Interviewer: What surface does the binder cover on this viral PD(D/E)XK endonuclease domain-containing protein?

Target sequence: MTTNIIGCIAEYKFAVFAMERGLQVSFPLLNTSPYDCIVESKTGLYKIQIKSVKKTRKNNRVFLRHADGKSYKNKDVDFFAVYFERMNGFFIFRYADVKQSVKLDSKKYLKNFNNFALL

Starting antibody Fv: VH: QVQLVQSGAEVKKPGSSVKVSCKASGGSFSDSIIGWVRQAPGQGLEWVGSVIPEFGITNYARKFQGRVTITADKSSNIAYMELTSLRFEDTAVYYCARGRETDDDSITSFLAGGLEVWGQGTTVTVSS VL: QSALTQPPSASGSPGQSVTISCTGTYNDDRDYYFVSWYQQHAGKVPKLMIFEDSKRPSGVPDRFSGSKSGNTASLTVSGLQAEDEADYYCSSLIISRLITVFGGGTKLTVL

Backbone model:
Amino acid sequence: MTTNIIGCIAEYKFAVFAMERGLQVSFPLLNTSPYDCIVESKTGLYKIQIKSVKKTRKNNRVFLRHADGKSYKNKDVDFFAVYFERMNGFFIFRYADVKQSVKLDSKKYLKNFNNFALL
Amino acid sequence: QVQLVQSGAEVKKPGSSVKVSCKASGGSFSDSIIGWVRQAPGQGLEWVGSVIPEFGITNYARKFQGRVTITADKSSNIAYMELTSLRFEDTAVYYCARGRETDDDSITSFLAGGLEVWGQGTTVTVSS
Amino acid sequence: QSALTQPPSASGSPGQSVTISCTGTYNDDRDYYFVSWYQQHAGKVPKLMIFEDSKRPSGVPDRFSGSKSGNTASLTVSGLQAEDEADYYCSSLIISRLITVFGGGTKLTVL
């Protein structure tokens, strides 16, 4: 199955999880956007980049970069939302709080798991 | 070496609330998961919920959501379980238990490594 | 939610081996992760006998062993002794929902 389908599924899962928690989610019409969706919360509108990790992957490290290895810019992304299929949930990271990669399934990220209140 | 000491037995009327305490001595809660498990007379073990004191993160069994509140005070090493709107079927022994210490940094080993240290249990009797 | 199914009873004679099973009843959420086993003597608090499917805490005799294959975990008590007479519970984390569940328990009788 292609990465485009996997990414699309993760975006729909994000929207469902976020709306269940009272957030509104908007998707750009064109695939040229540097972010995957916008979330509206009590505090504002936030640009979200969505990543996912299949439960069949042995390595839980997720690179928070474009496919070409370039960093996302703070003007283009406010948060990363990483679907961890093994735990059926999203790790939510503020752009400023993370570097180029994170190793999911680490105890230090328990506070980020399904923590949509960060938004 | 760590011991968990729970508050004493309680007799309560239906519709009331109970708050059971669990104090750690000889060690600390702060790096552990604290679970609450109950056992009705003649019945098996039933998960109530848990707290991770370091982060204040709680997880409740679906059966108890809306009626249970689990908290922990890191500075005093005391955890609490409060169950409201008590029913006759809530009559049980309520145990607190501390998760096994592990060097593994993984969430799964931390959450699923088993309950190693158990309190003596607190009998809660609901009768009219 | 998930349920863990155990036989309600098991028995054996001193010196024999007895195996108690623990089977998950649904797999569509998958996330039946790391099985623990607890021993509880009448009137006593539970004691952790096995964690992470097959590991023993310090002080648990090696005649207690655990294994897991697919959705079924097993606790084997070899060299059965009278003091092994107790109730045995399996427990697991449903990782996708971050909830813990217990099996219904197995009463082990030593004949």

Designer: A patch of helix, strand and loop around M87, N88, F91 and D105 to L110. Binder residues carry H: or L: for the heavy or light chain, target residues have no prefix, and numbering is sequential along each chain. All structures, and every gain, loss or tie in binding, are computed rather than measured.

Interviewer: What about D to N at position H:105 and S to D at position L:96?

Designer: Predicted binding is essentially unchanged, so the starting design stays. H:N105, in CDR-H3, loses the hydrogen bond to S106 but keeps the backbone bond to K107. L:D96, in CDR-L3, leaves N88, while new CDR-H2 contacts with target lysines may compensate.

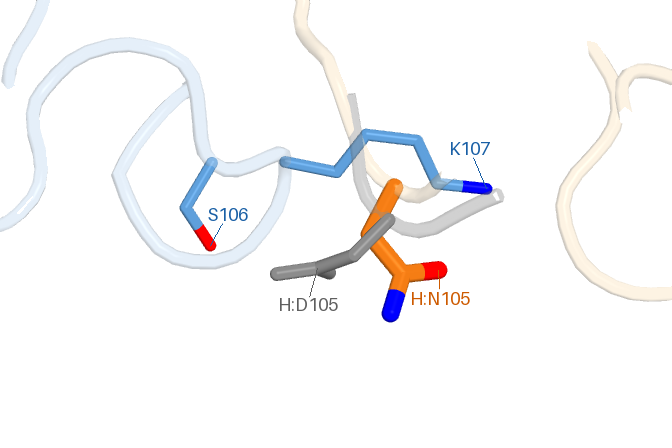
D to N at H:105 beside S106 and K107, with the old side chain gray, the new orange and target residues blue. Here and below, any dashes link polar atoms that lie close in one sampled model; the text goes by what most predictions agree on, which may be fewer bonds.

Interviewer: And I to Y at position H:107, with L to Y at position L:98?

Designer: That design scores far below the start. H:I107 nestles among M87, F91 and L110, and L:L98 meets F113. The tyrosines may be too bulky, but no reliable binding geometry emerges to check.

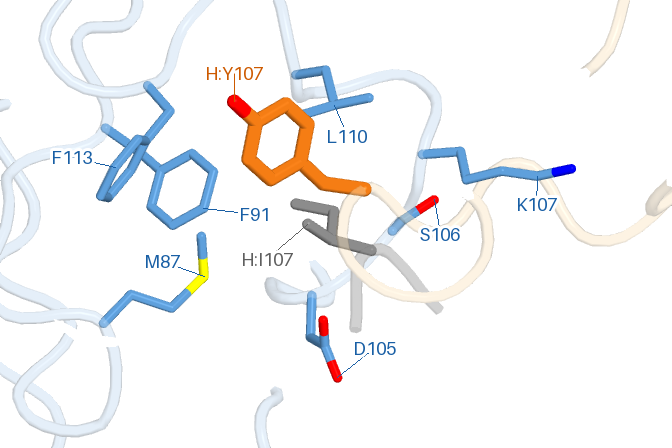
I to Y at H:107, overlaid on the earlier pose near M87, F91 and L110.

Interviewer: I to P at position H:107 and I to F at position L:95?

Designer: It underperforms badly in silico, and its placement is uncertain. Proline lacks a backbone NH, which might disrupt the bond to D105; alternatively, phenylalanine might crowd M87, which L:I95 touches.

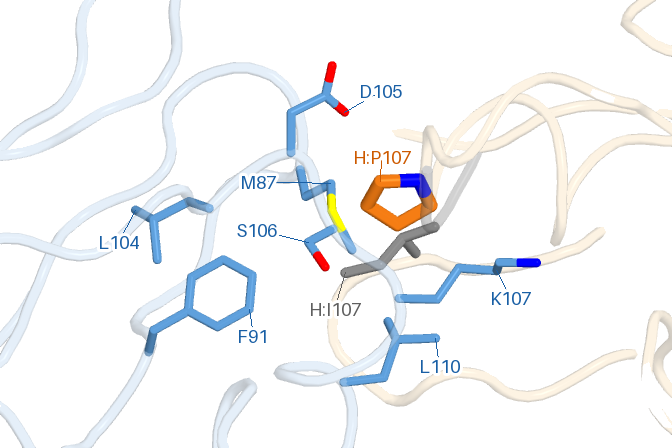
I to P at H:107 near M87, F91 and D105.

Interviewer: I to F at position H:107 and S to H at position L:96?

Designer: It ties with the start in silico. The pose shifts, and H:F107 keeps the isoleucine's contacts while reaching F84, K107 and F113, so a ring can fit here. L:H96 trades N88 for a backbone bond to R21.

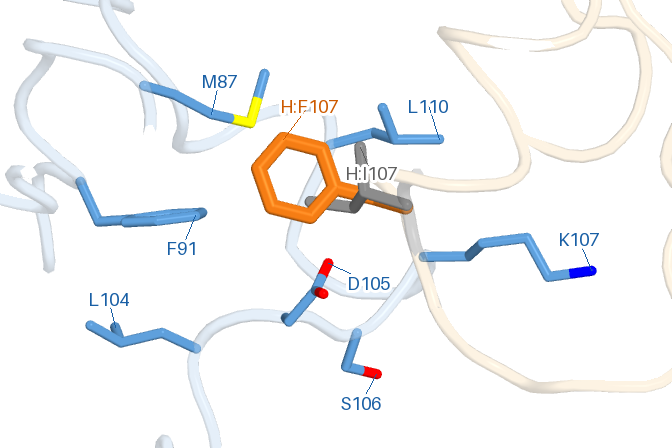
I to F at H:107 near M87, F91 and L110.

Interviewer: I to V at position H:107 and I to P at position L:95?

Designer: The predicted effect is neutral. In a shifted pose, the smaller H:V107 leaves M87 but retains F91, L110 and D105. H:T108 and L:P95 both touch M87, perhaps covering the gap.

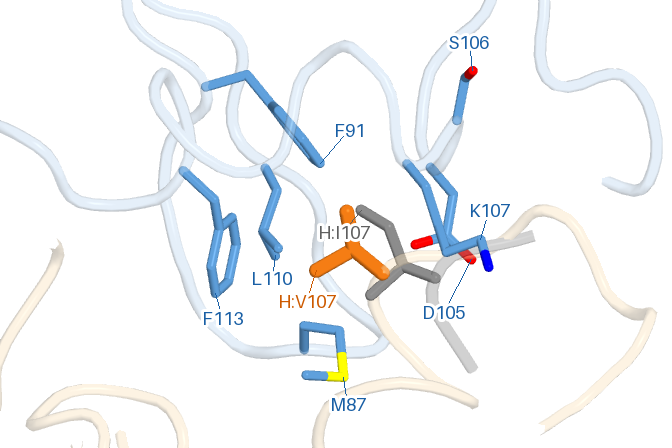
I to V at H:107 near M87, F91 and L110.

Interviewer: S to D at position H:106 and I to K at position H:107?

Designer: This is a much poorer predicted binder, with no dependable pose. H:S106 only grazes D105 and K107. Aspartate there could repel D105, and lysine would put charge among hydrophobic side chains.

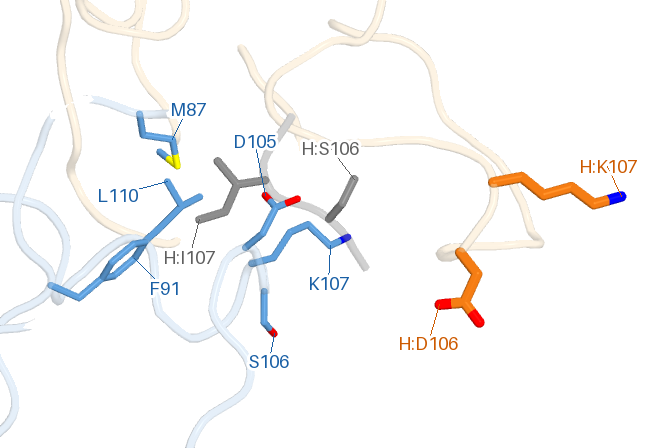
I to K at H:107 and S to D at H:106, overlaid on the earlier pose near M87, F91 and D105.

Interviewer: S to R at position H:106 and R to Y at position L:30?

Designer: It outperforms the start in silico and becomes the best design so far. H:R106 rests against D105, plausibly suiting its negative charge. In CDR-L1, L:Y30 brushes K13 and N88, and removing arginine near K55 may ease repulsion. Either mutation could be responsible.

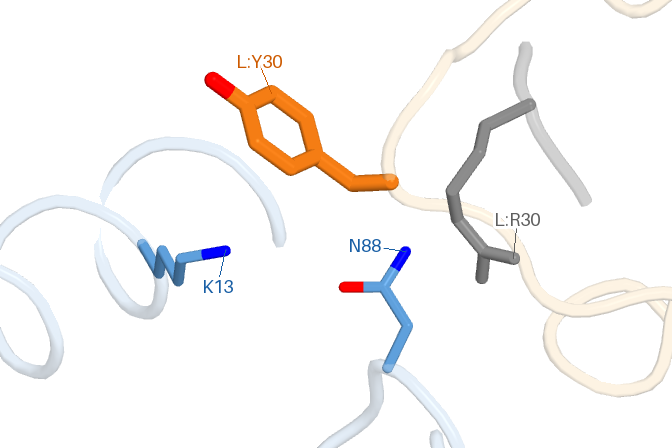
R to Y at L:30 near K13 and N88, with the old binder overlaid on the new pose.

Interviewer: From there, F to L at position H:55 and T to I at position H:108?

Designer: The predicted effect is negative, so neither is kept. H:L55, in CDR-H2, holds L110 but loses the ring's contact with K107. H:I108 keeps M87 but drops threonine's hydrogen bonds to D105. Either loss could matter.

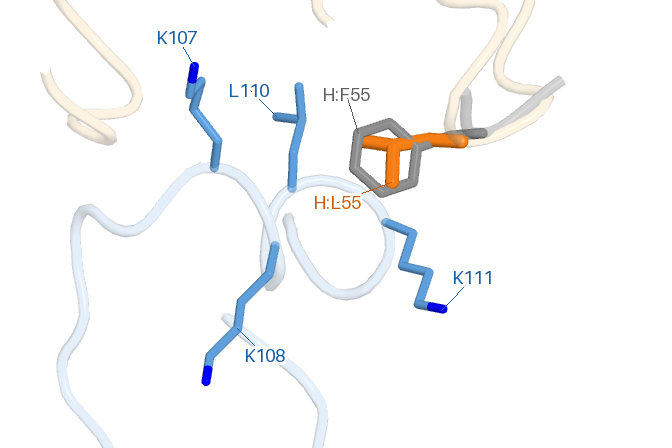
F to L at H:55 near K107 and L110.

Interviewer: I to T at position H:107 and Y to L at position L:32?

Designer: It scores level with the best design so far, which stays. H:T107 gives up the hydrophobic cluster but bonds to the backbone of S106 and K107, perhaps an even exchange. L:L32 keeps R86 and loses K55.

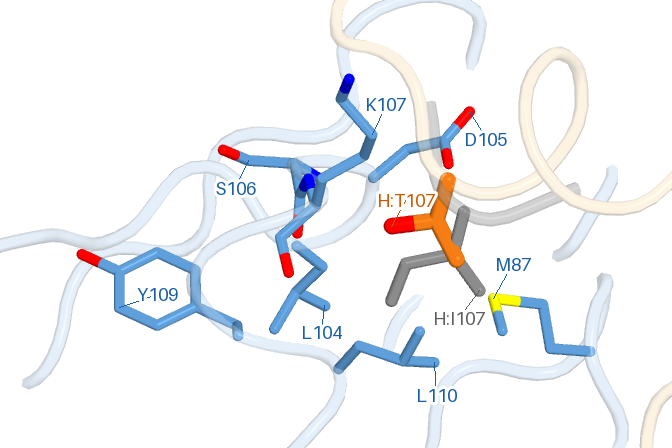
I to T at H:107 near D105, S106 and K107.

Interviewer: S to N at position L:96 and L to I at position L:98?

Designer: This is a better predicted binder, and both mutations carry forward. L:N96 keeps the backbone bond to N114 and adds a hydrogen bond to N88's backbone, a natural job for an amide. L:I98 skims L110, where leucine by now has no stable contact. L:D31 also gains a salt bridge with K55, so the credit is unclear.

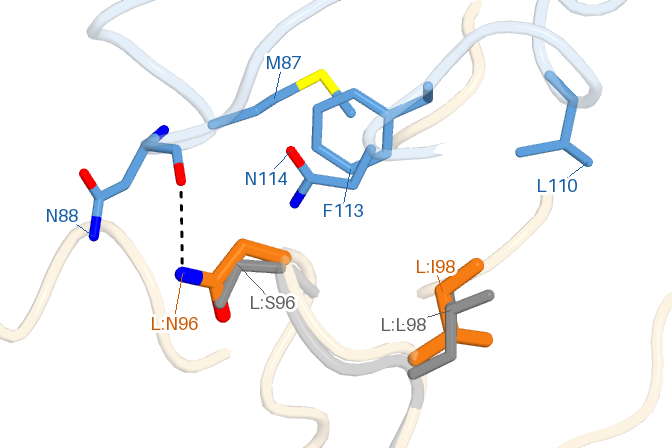
S to N at L:96 and L to I at L:98 near N88, L110 and N114.

Interviewer: R to N at position H:106 and I to L at position H:107?

Designer: Predicted binding holds steady, and the best design so far stands. H:N106 replaces arginine's packing against D105 with a hydrogen bond, while H:L107 fills much the same hydrophobic space as isoleucine.

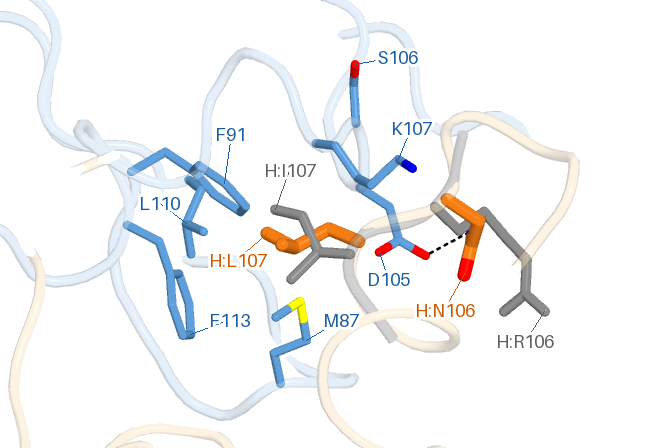
I to L at H:107 and R to N at H:106 near M87, F91 and D105.

Interviewer: D to R at position H:105 and I to W at position H:107?

Designer: It is predicted to bind far worse. H:W107 retains the hydrophobic contacts, but H:R105 loses the S106 bond and brings positive charge beside K107. The bond from H:T108 to D105 and the K55 salt bridge also vanish, suggesting wider disturbance.

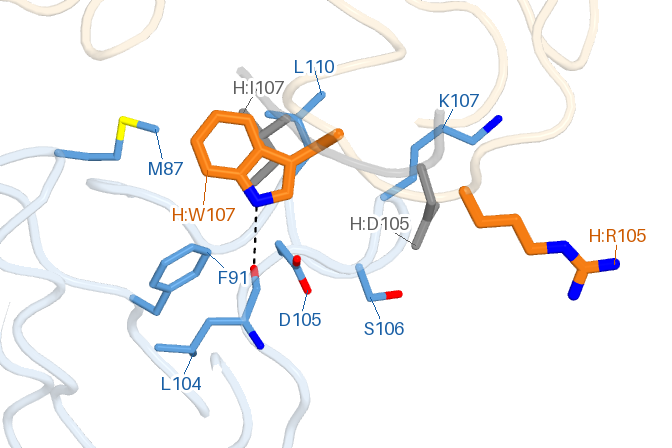
I to W at H:107 and D to R at H:105 near F91, S106 and K107.

Interviewer: F to D at position H:110 and N to V at position L:96?

Designer: The predicted effect is strongly negative, and no trustworthy pose emerges. Aspartate is a poor substitute for a ring lying against K107 and L110, and valine's side chain cannot hydrogen-bond to N88. Both are plausible causes.

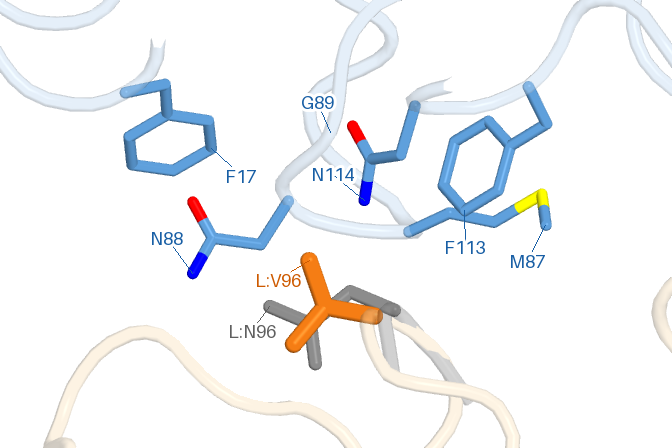
N to V at L:96 near N88 and N114.

Interviewer: D to S at position H:105 and I to W at position L:98?

Designer: It scores far below the best design so far. H:S105 loses the S106 bond, L:W98 finds no lasting partner, and H:I57 leaves L110. Asparagine loses that same bond with no net predicted cost, so the contacts don't fully explain this drop.

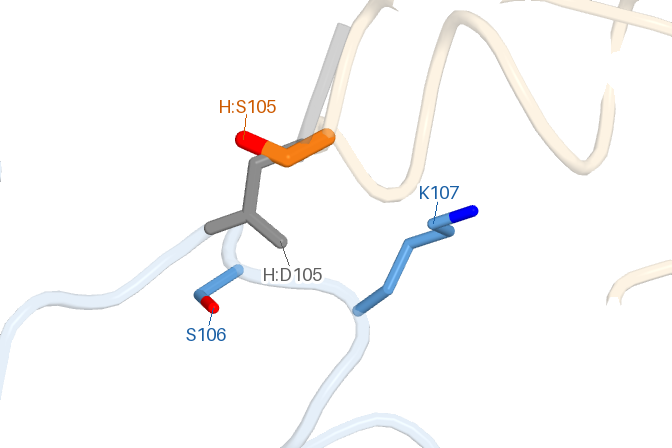
D to S at H:105 beside S106 and K107.

Interviewer: R to N at position H:106 and T to I at position H:108?

Designer: It is predicted to bind better, and both are kept. H:N106 hydrogen-bonds to D105, while H:I108 gives up threonine's backbone bond to D105 and lies against R86 as well as M87. The added packing may help, but each mutation also appears in a design that doesn't improve, so context seems to matter.

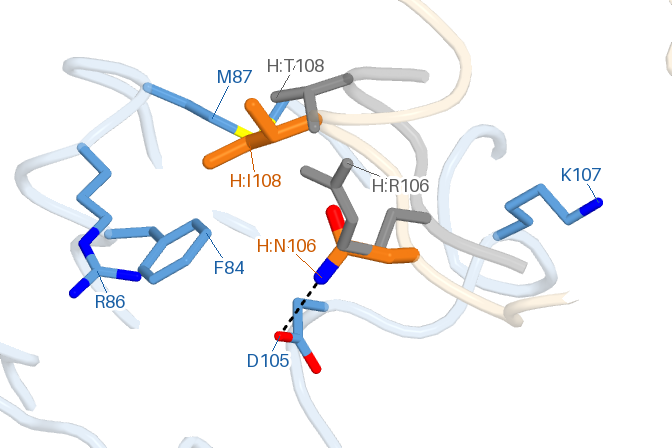
T to I at H:108 and R to N at H:106 near R86, M87 and D105.

Interviewer: Which design comes out on top?

Designer: That one, with H:N106, H:I108, L:Y30, L:N96 and L:I98 as its changes. It far outperforms the start in silico, and its interface is confidently modelled.

Final sequence: VH: QVQLVQSGAEVKKPGSSVKVSCKASGGSFSDSIIGWVRQAPGQGLEWVGSVIPEFGITNYARKFQGRVTITADKSSNIAYMELTSLRFEDTAVYYCARGRETDDDNIISFLAGGLEVWGQGTTVTVSS VL: QSALTQPPSASGSPGQSVTISCTGTYNDDYDYYFVSWYQQHAGKVPKLMIFEDSKRPSGVPDRFSGSKSGNTASLTVSGLQAEDEADYYCSSLIINRIITVFGGGTKLTVL

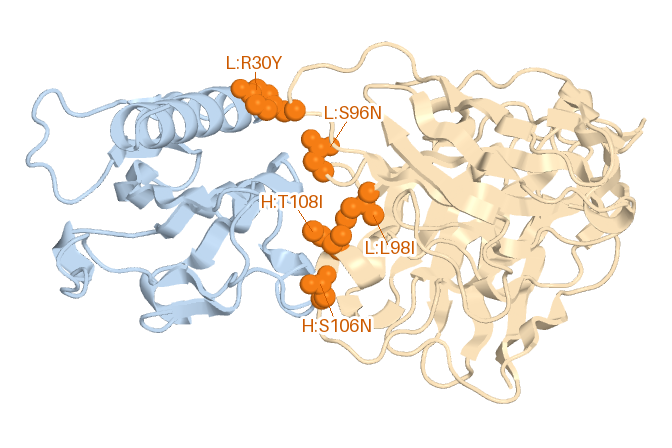
The final complex, with the target pale blue, the binder pale orange and mutated side chains as orange spheres.

Interviewer: What does this target want from a binder?

Designer: The predictions favor hydrophobic cover for M87, F91 and L110, edged with hydrogen bonds. Isoleucine at H:107 is central, though leucine, valine, phenylalanine and even threonine are tolerated in their pairings. H:I108, L:I95 and L:Y32 surround M87, while H:F55 and H:F110 cover L110. On the polar side, the predictions favor aspartate at H:105 beside S106 and K107, and asparagines at H:106 and L:96 for D105 and N88.

With the caveat that every mutation comes paired, they argue against lysine, proline, tyrosine or tryptophan at H:107, aspartate at H:106 or H:110, arginine or serine at H:105, and large aromatics at L:95 or L:98.